# Editing a minibinder against the molybdopterin synthase catalytic subunit

The surface this binder covers on the molybdopterin synthase catalytic subunit is a patchwork of helices, strands and loops. It offers two tryptophans, a tyrosine, a methionine and several prolines, with charged side chains scattered among them. The binder is an 85-residue minibinder with three helices and a short C-terminal tail.

Target sequence: MIETVIVSEPINPGRLVERVVDPSVGGIASFVGTVRDSSGKRERGERVKRLEYEAYTPMAEGEMQKIAREAVERFGVVKVIVHHRVGVLQISEVAVCIAVGTPHRDAAFDACRYLIEELKKRVPIWKKEVFNDGAEWVDPRP

Starting binder: SSNYNSEEAKRLIKEIKRIHKELSEELEEILAKGEGYVKEMSELLKKVLALQEFWYKVFMKYKDSPFGKELEEAAEEIARTLSWH

Predicted complex (target, then binder):
């Protein structure tokens, strides 16, 4: 089971984790990316007031699905869910949640790491950091 | 035998690639100017989203044709190369 979705509503990580439970799953790993009030690009203590994410959903979901299929093939993933939120996000809100279930824990950690690293490299999602005195577009890819 | 217009598909894919190249060049020009170009980046992003929508309309029309693979590869290139920091 693969589910890769761009969502505009709040993400509930606990519900996603529940959905990757399966009789054959003995390891579940999750990544939860939340909105921080600090910017990696700002050295002088300017605080992020909010984030605004943009994506063209059909292309973004297509790329997310390709990455998820790779994780299934490489690590023997039984179930995987990846949600990325778009729109206006406040500090501490969940921007991305990955939940992956595998037979044993080592594959779960490896698959979860692969999923978030490839998502950040390949999925066309743009992030705007909004400060008190302006805004800045940030490509989340490394 | 498929019932698709291969000349139309070839023309539309060529147009997608031409626009992709133009937007990639515009991105490079904006990045070369440095910080403080939020409005220019916002306008470029609108053009990138429009290219992605154009790609999607073509993809939905030709995905089951021999052109489906080429369109998937174009999406991967658009996603990988139209980025900024």
């Amino acid at each position: 089971m693969i589910e890769t979705v761009i969502v505009s509503e709040p993400i509930n990580p606990g519900r996603l984790v529940e959905r990757v439970v399966d009789p054959s799953v003995g390891g579940i790993a999750s990544f939860v990316g939340t909105v921080r009030d600090s910017s990696g690009k700002r050295e002088r203590g300017e605080r992020v007031k909010r984030l605004e994410y943009e994506a063209y959903t059909p292309m973004a979901e297509g790329e997310m699905q390709k990455i998820a299929r790779e994780a299934v093939e490489r690590f023997g993933v039984v179930k995987v869910i990846v949600h990325h939120r778009v729109g206006v996000l406040q500090i501490s809100e969940v921007a991305v949640c990955i939940a992956v279930g595998t037979p044993h824990r080592d594959a779960a950690f490896d698959a979860c790491r692969y999923l978030i690293e490839e998502l950040k490299k390949r999925v066309p999602i743009w992030k705007k950091e909004v400060f008190n005195d302006g805004a800045e577009w940030v490509d989340p890819r490394p | 035998s498929s019932n698709y217009n291969s000349e139309e598909a070839k023309r539309l894919i060529k147009e997608i690639k031409r626009i992709h190249k133009e937007l990639s060049e515009e991105l490079e020009e904006i990045l070369a100017k440095g910080e403080g170009y939020v409005k220019e980046m916002s306008e470029l992003l609108k053009k990138v989203l429009a290219l992605q929508e154009f790609w999607y309309k073509v993809f939905m029309k030709y995905k089951d044709s021999p052109f489906g693979k080429e369109l998937e590869e174009a999406a991967e290139e658009i996603a990988r190369t139209l980025s900024w920091h």

All structures and outcomes here are computer predictions, and none has been tested in the lab. Each mutant is compared with the template, meaning the best design so far, which at first is the starting binder.

## L49F

Computed binding goes up with L49F, in the binder's second helix. The leucine rests against target Y56, while the phenylalanine also reaches target E54, A55 and W126, so the broader ring probably covers this partly aromatic patch better. In the tail, binder H85 gains a hydrogen bond to the backbone of target V123. The edit joins the template.

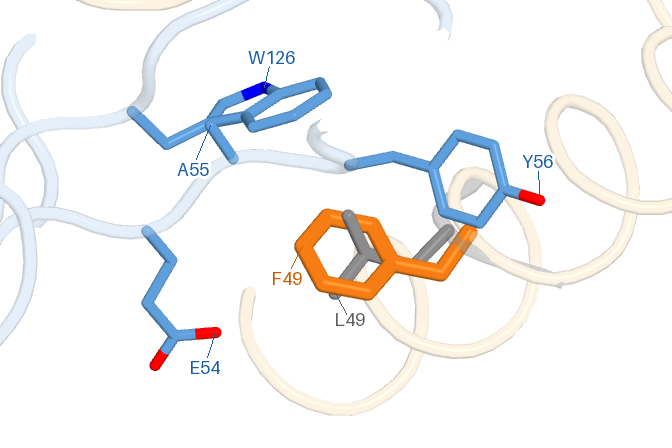
L49F with target E54, A55, Y56 and W126, showing the old side chain in gray, the new one in orange and target residues in blue. Here and below, any dashes link polar atoms that lie close in one sampled model; the text follows the consensus of the predictions, so the two can differ.

## L45K

One turn back along the helix, L45K is predicted to be helpful. The leucine lies against target W126 and W137. Lysine keeps both contacts and adds a salt bridge to target E54, although the hydrogen bond from binder H85 is lost. Lysine seems to suit this mixed site because its carbon chain can pack against rings while its charged tip meets the acid. The edit is carried forward.

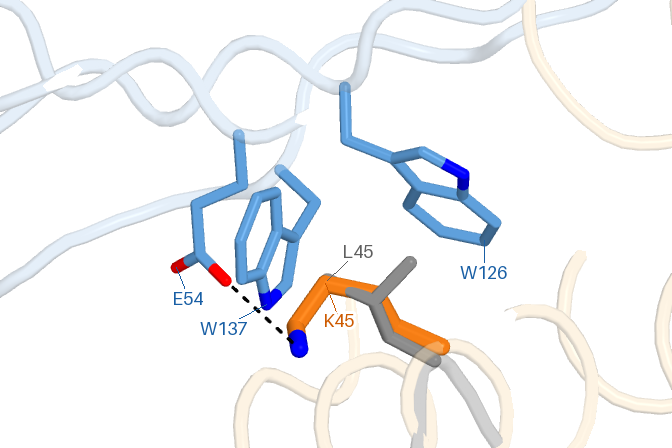
L45K beside target E54, W126 and W137.

## E53I

E53I, also in the second helix, comes out far behind in the prediction. The glutamate sits against target Y56, but the mutant cannot be placed reliably on the target, leaving no new contacts to inspect. Isoleucine's greasy, branched side chain may fit poorly here, though that is a guess. The template keeps E53.

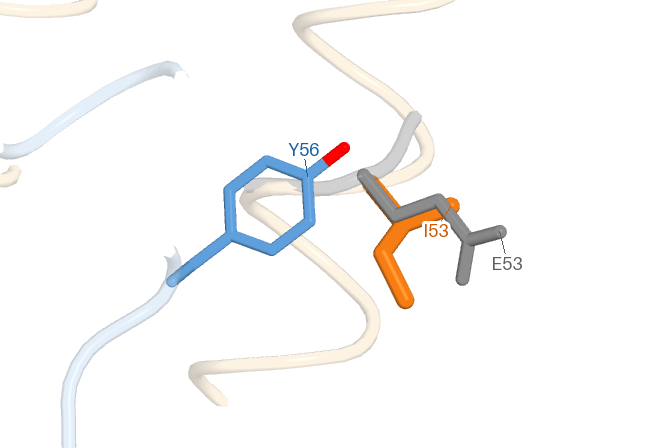
E53I next to target Y56.

## L82Q

Computed binding stays about level with L82Q, at the end of the third helix. The leucine only grazes target W126 and P140, and the glutamine settles against W126. With so little hydrophobic contact to lose, a polar replacement apparently costs little. The edit is not kept.

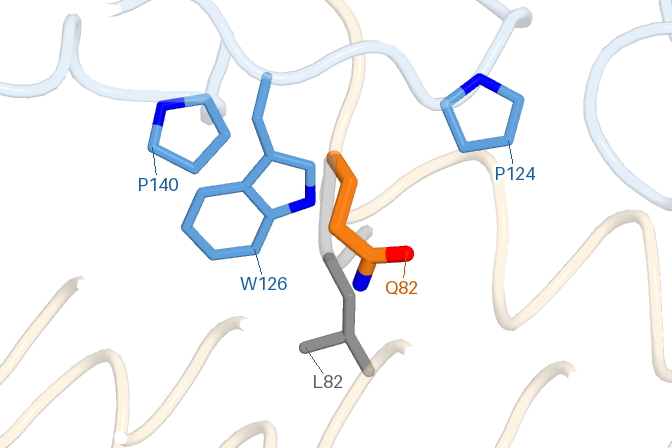
L82Q with target P124, W126 and P140.

## W84Q

The modelled interface deteriorates sharply with W84Q, in the binder's tail. In the template the tryptophan leans on target P140, whereas the mutant has no dependable bound position. The tail may need a hydrophobic side chain here to hold it against the target. The template is unchanged.

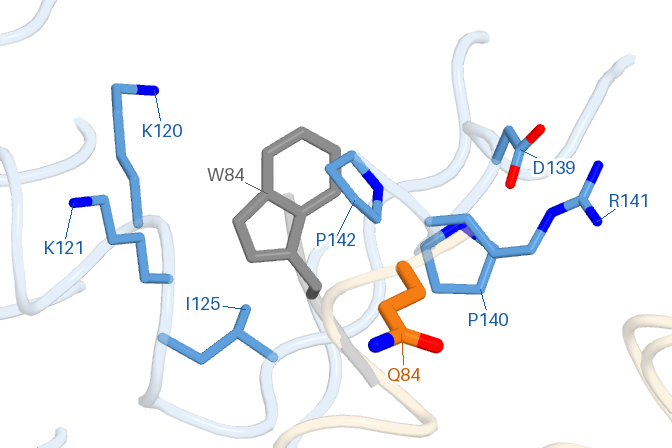
W84Q laid onto the template's pose, with target K120, K121, I125 and D139 through P142.

## A79I

A79I, in the third helix, is predicted to be harmful. The alanine fits against target E63 and P124, and isoleucine extends that to target M59 and R122. Binder W84 also gains a backbone hydrogen bond with target P140.

Earlier in the helix, however, binder E72 loses a backbone hydrogen bond to target K66, and binder E76 stops packing against that lysine and moves away from the like-charged target E63. A plausible reading is that the bulkier side chain shifts the helix, costing more than the added contacts return. Alanine stays.

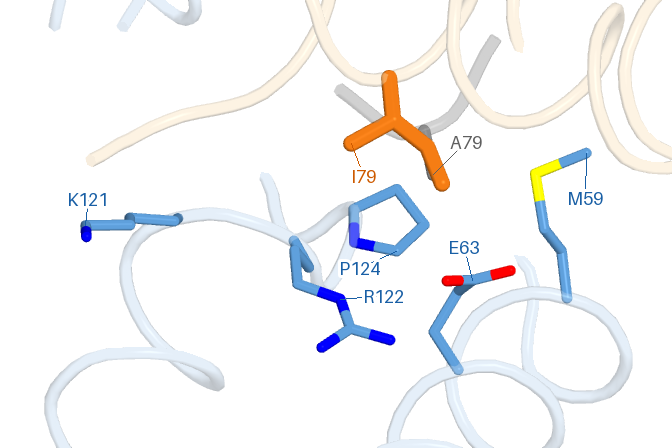
A79I among target M59, E63, K121, R122 and P124.

## W84L

Back in the tail, W84L comes out ahead in the prediction. Where tryptophan touches only target P140, leucine nestles among target W126, W137, V138 and P140. Its backbone also forms hydrogen bonds with the backbone of target I125 and K127, much as neighbouring strands do.

Taken with W84Q, this suggests that the site suits a side chain that is hydrophobic yet compact enough to let the main chains meet. The template takes on L84.

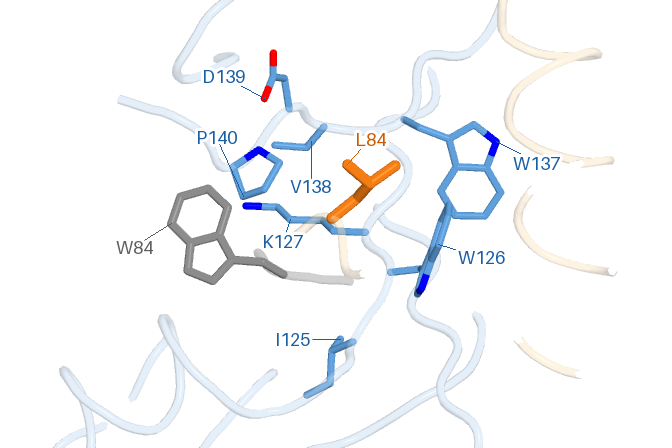
W84L with target I125 through K127 and W137 through P140.

## L82F

The modelled interface improves with L82F. In the current template, the leucine makes a backbone hydrogen bond to target W126, and phenylalanine instead packs against that tryptophan. Its neighbours adjust too: binder R80 meets target R122, and binder S83 gains hydrogen bonds to the backbone of target K120 and V123.

Some packing is lost, between binder F49 and target W126, binder S83 and target P124, and binder L84 and target W137. Glutamine also reaches W126 without benefit, albeit on an earlier template, so the gain may come from the aromatic ring or the reseated tail. The edit is kept.

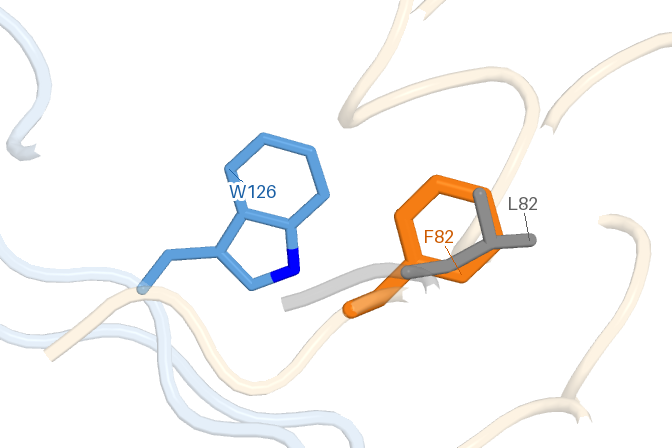
L82F beside target W126.

## E53S

E53S is predicted to be harmless, with no real gain either. Serine lies against target Y56 just as glutamate does. Neither charge nor length appears essential, so the large drop with E53I more likely reflects isoleucine's shape or hydrophobicity than the loss of the acid. E53 remains in the template.

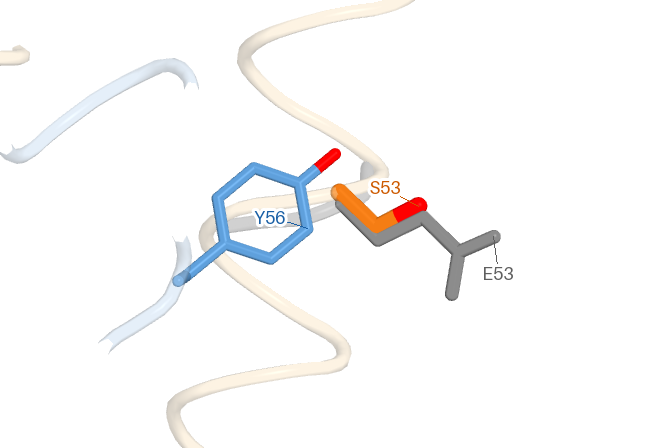
E53S next to target Y56.

## S83W

Computed binding goes down steeply with S83W, in the tail. The serine hydrogen-bonds to the backbone of target K120 and V123, and tryptophan trades those bonds for contact with target K121 and P140. Binder H85 also loses its hydrogen bonds to target L119 and K120. The large ring probably cannot fit where the small hydroxyl sits, and so displaces the end of the tail. Serine is retained.

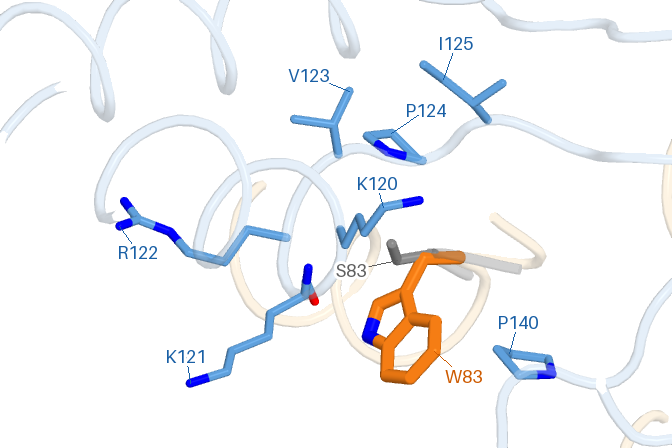
S83W with target K120 through I125 and P140.

## Q52R

Q52R, in the second helix, is predicted to be very harmful. The glutamine is tucked against target Y56 and M59, and the arginine mutant yields no trustworthy complex. A longer, charged side chain could be hard to accommodate against these largely nonpolar residues, but there are no contacts to confirm it. The template keeps Q52.

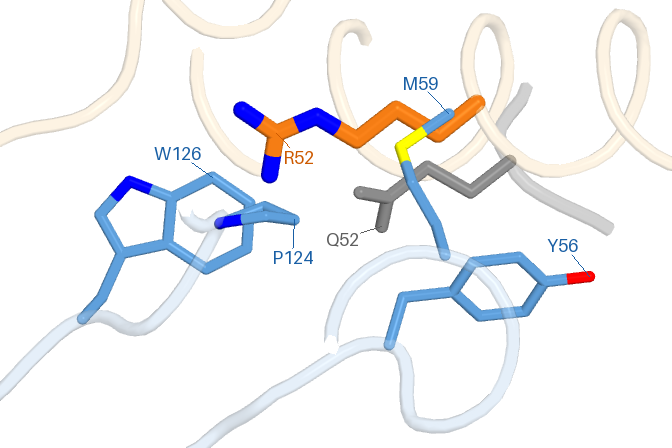
Q52R among target Y56, M59, P124 and W126.

## E35G

E35G, in the loop between the first two helices, comes out about even in the prediction. The glutamate sits near another acid, target E136, while glycine makes no lasting contact with the target. Removing a possible repulsion brings no evident benefit, perhaps because water already screens the charges. The edit is not adopted.

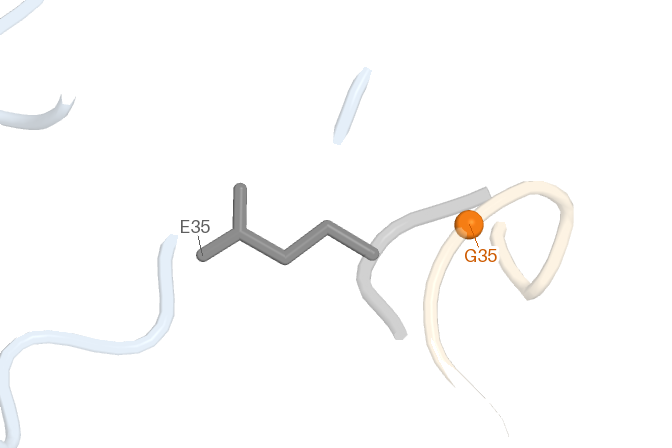
E35G with the old binder laid onto the new pose, and no target residue near enough to draw.

## E28D

The modelled interface holds steady with E28D, in the first helix. Glutamate and the shorter aspartate both form a salt bridge with target R141, so the pairing seems to tolerate a change in reach. The template stays as it is.

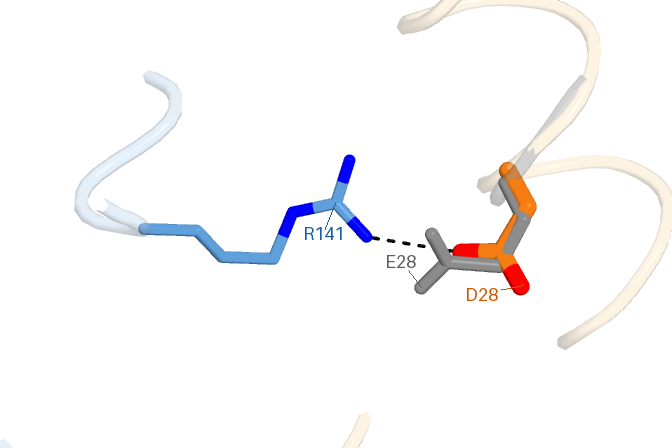
E28D beside target R141.

## H85Q

At the binder's C-terminus, H85Q leaves computed binding about the same. Like histidine, glutamine hydrogen-bonds to the backbone of target L119 and V123 and rests against target K120 and I125. It gives up packing on L119 and a backbone hydrogen bond to K120, but the shared contacts appear sufficient. H85 stays.

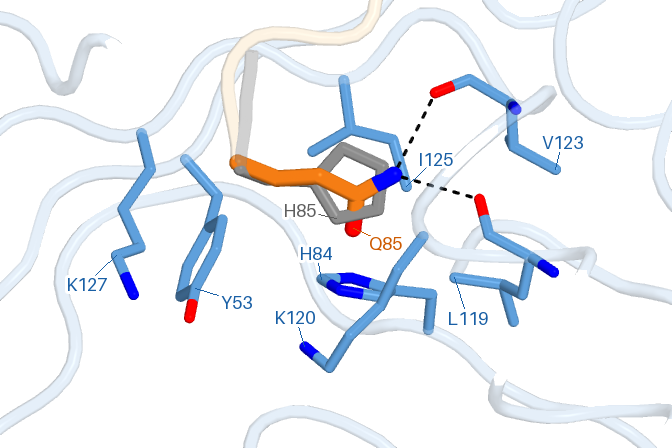
H85Q with target Y53, H84, L119, K120, V123, I125 and K127.

## E35K

The charge reversal E35K is predicted to be neutral. It removes the like-charge pairing with target E136, and binder G36 gains a backbone hydrogen bond to that residue. Yet the lysine only brushes target E43 and E136, which may explain why the opposite charge earns nothing. The edit is left out.

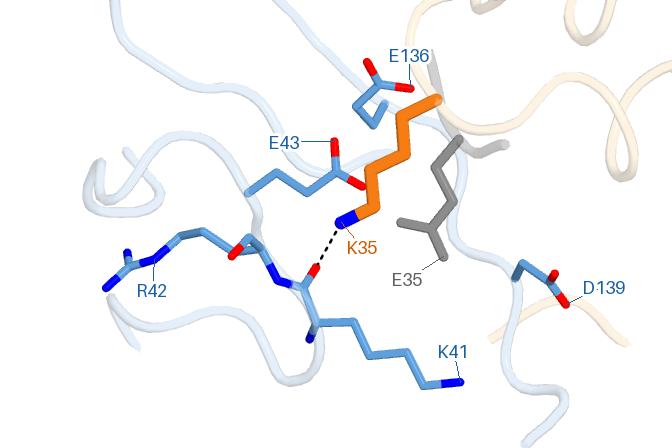
E35K with target K41, R42, E43, E136 and D139.

## E28R

E28R finishes roughly level with the template in the prediction. The salt bridge to target R141 disappears, and arginine finds no stable partner on the target. Together with E28D, this implies that the bridge contributes little. The template keeps E28.

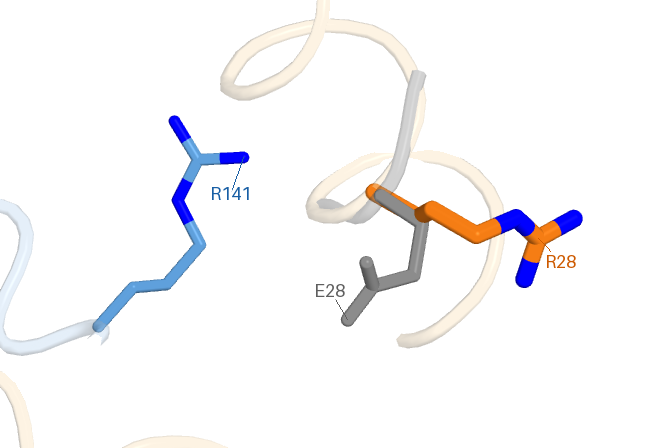
E28R and target R141.

## L45K/L49F/L82F/W84L

The best design of the series carries L45K/L49F/L82F/W84L. It comes out far ahead of the starting binder in the prediction, and its interface is modelled with confidence.

Final binder: SSNYNSEEAKRLIKEIKRIHKELSEELEEILAKGEGYVKEMSELKKKVFALQEFWYKVFMKYKDSPFGKELEEAAEEIARTFSLH

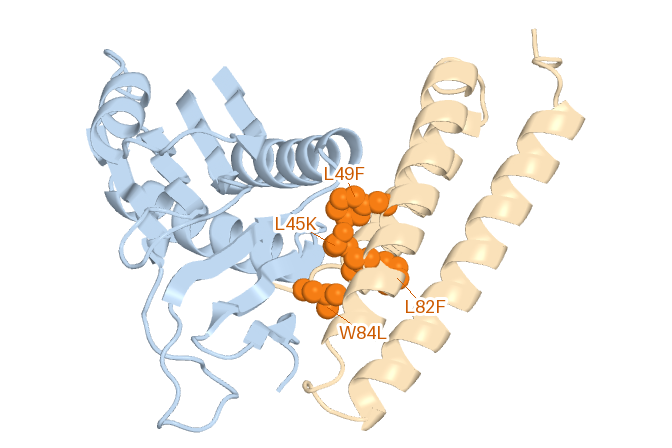
The whole final complex, with the target in pale blue, the binder in pale orange and the side chains of L45K/L49F/L82F/W84L as orange spheres.

## What this target wants from a binder

The predictions favor good coverage of the target's aromatic residues Y56, W126 and W137. On the binder, that means phenylalanine at 49 and 82, and lysine at 45, where it can lie along the tryptophans and pair with target E54.

They also favor a tail that follows the target's backbone from L119 to K127. Binder position 83 does far better with a small hydrogen-bonding serine than with tryptophan. Position 84 prefers compact, hydrophobic leucine to tryptophan and fares very poorly with glutamine, while 85 accepts either histidine or glutamine as a hydrogen-bonding partner.

Near target Y56, M59 and P124, the predictions favor keeping binder Q52 and the small A79, with a polar residue such as glutamate or serine at 53. They argue against arginine at 52 and isoleucine at 53 or 79. Changing the charge at binder positions 28 and 35 makes little computed difference, so packing and hydrogen bonds to the target's backbone look like the better places to spend design effort.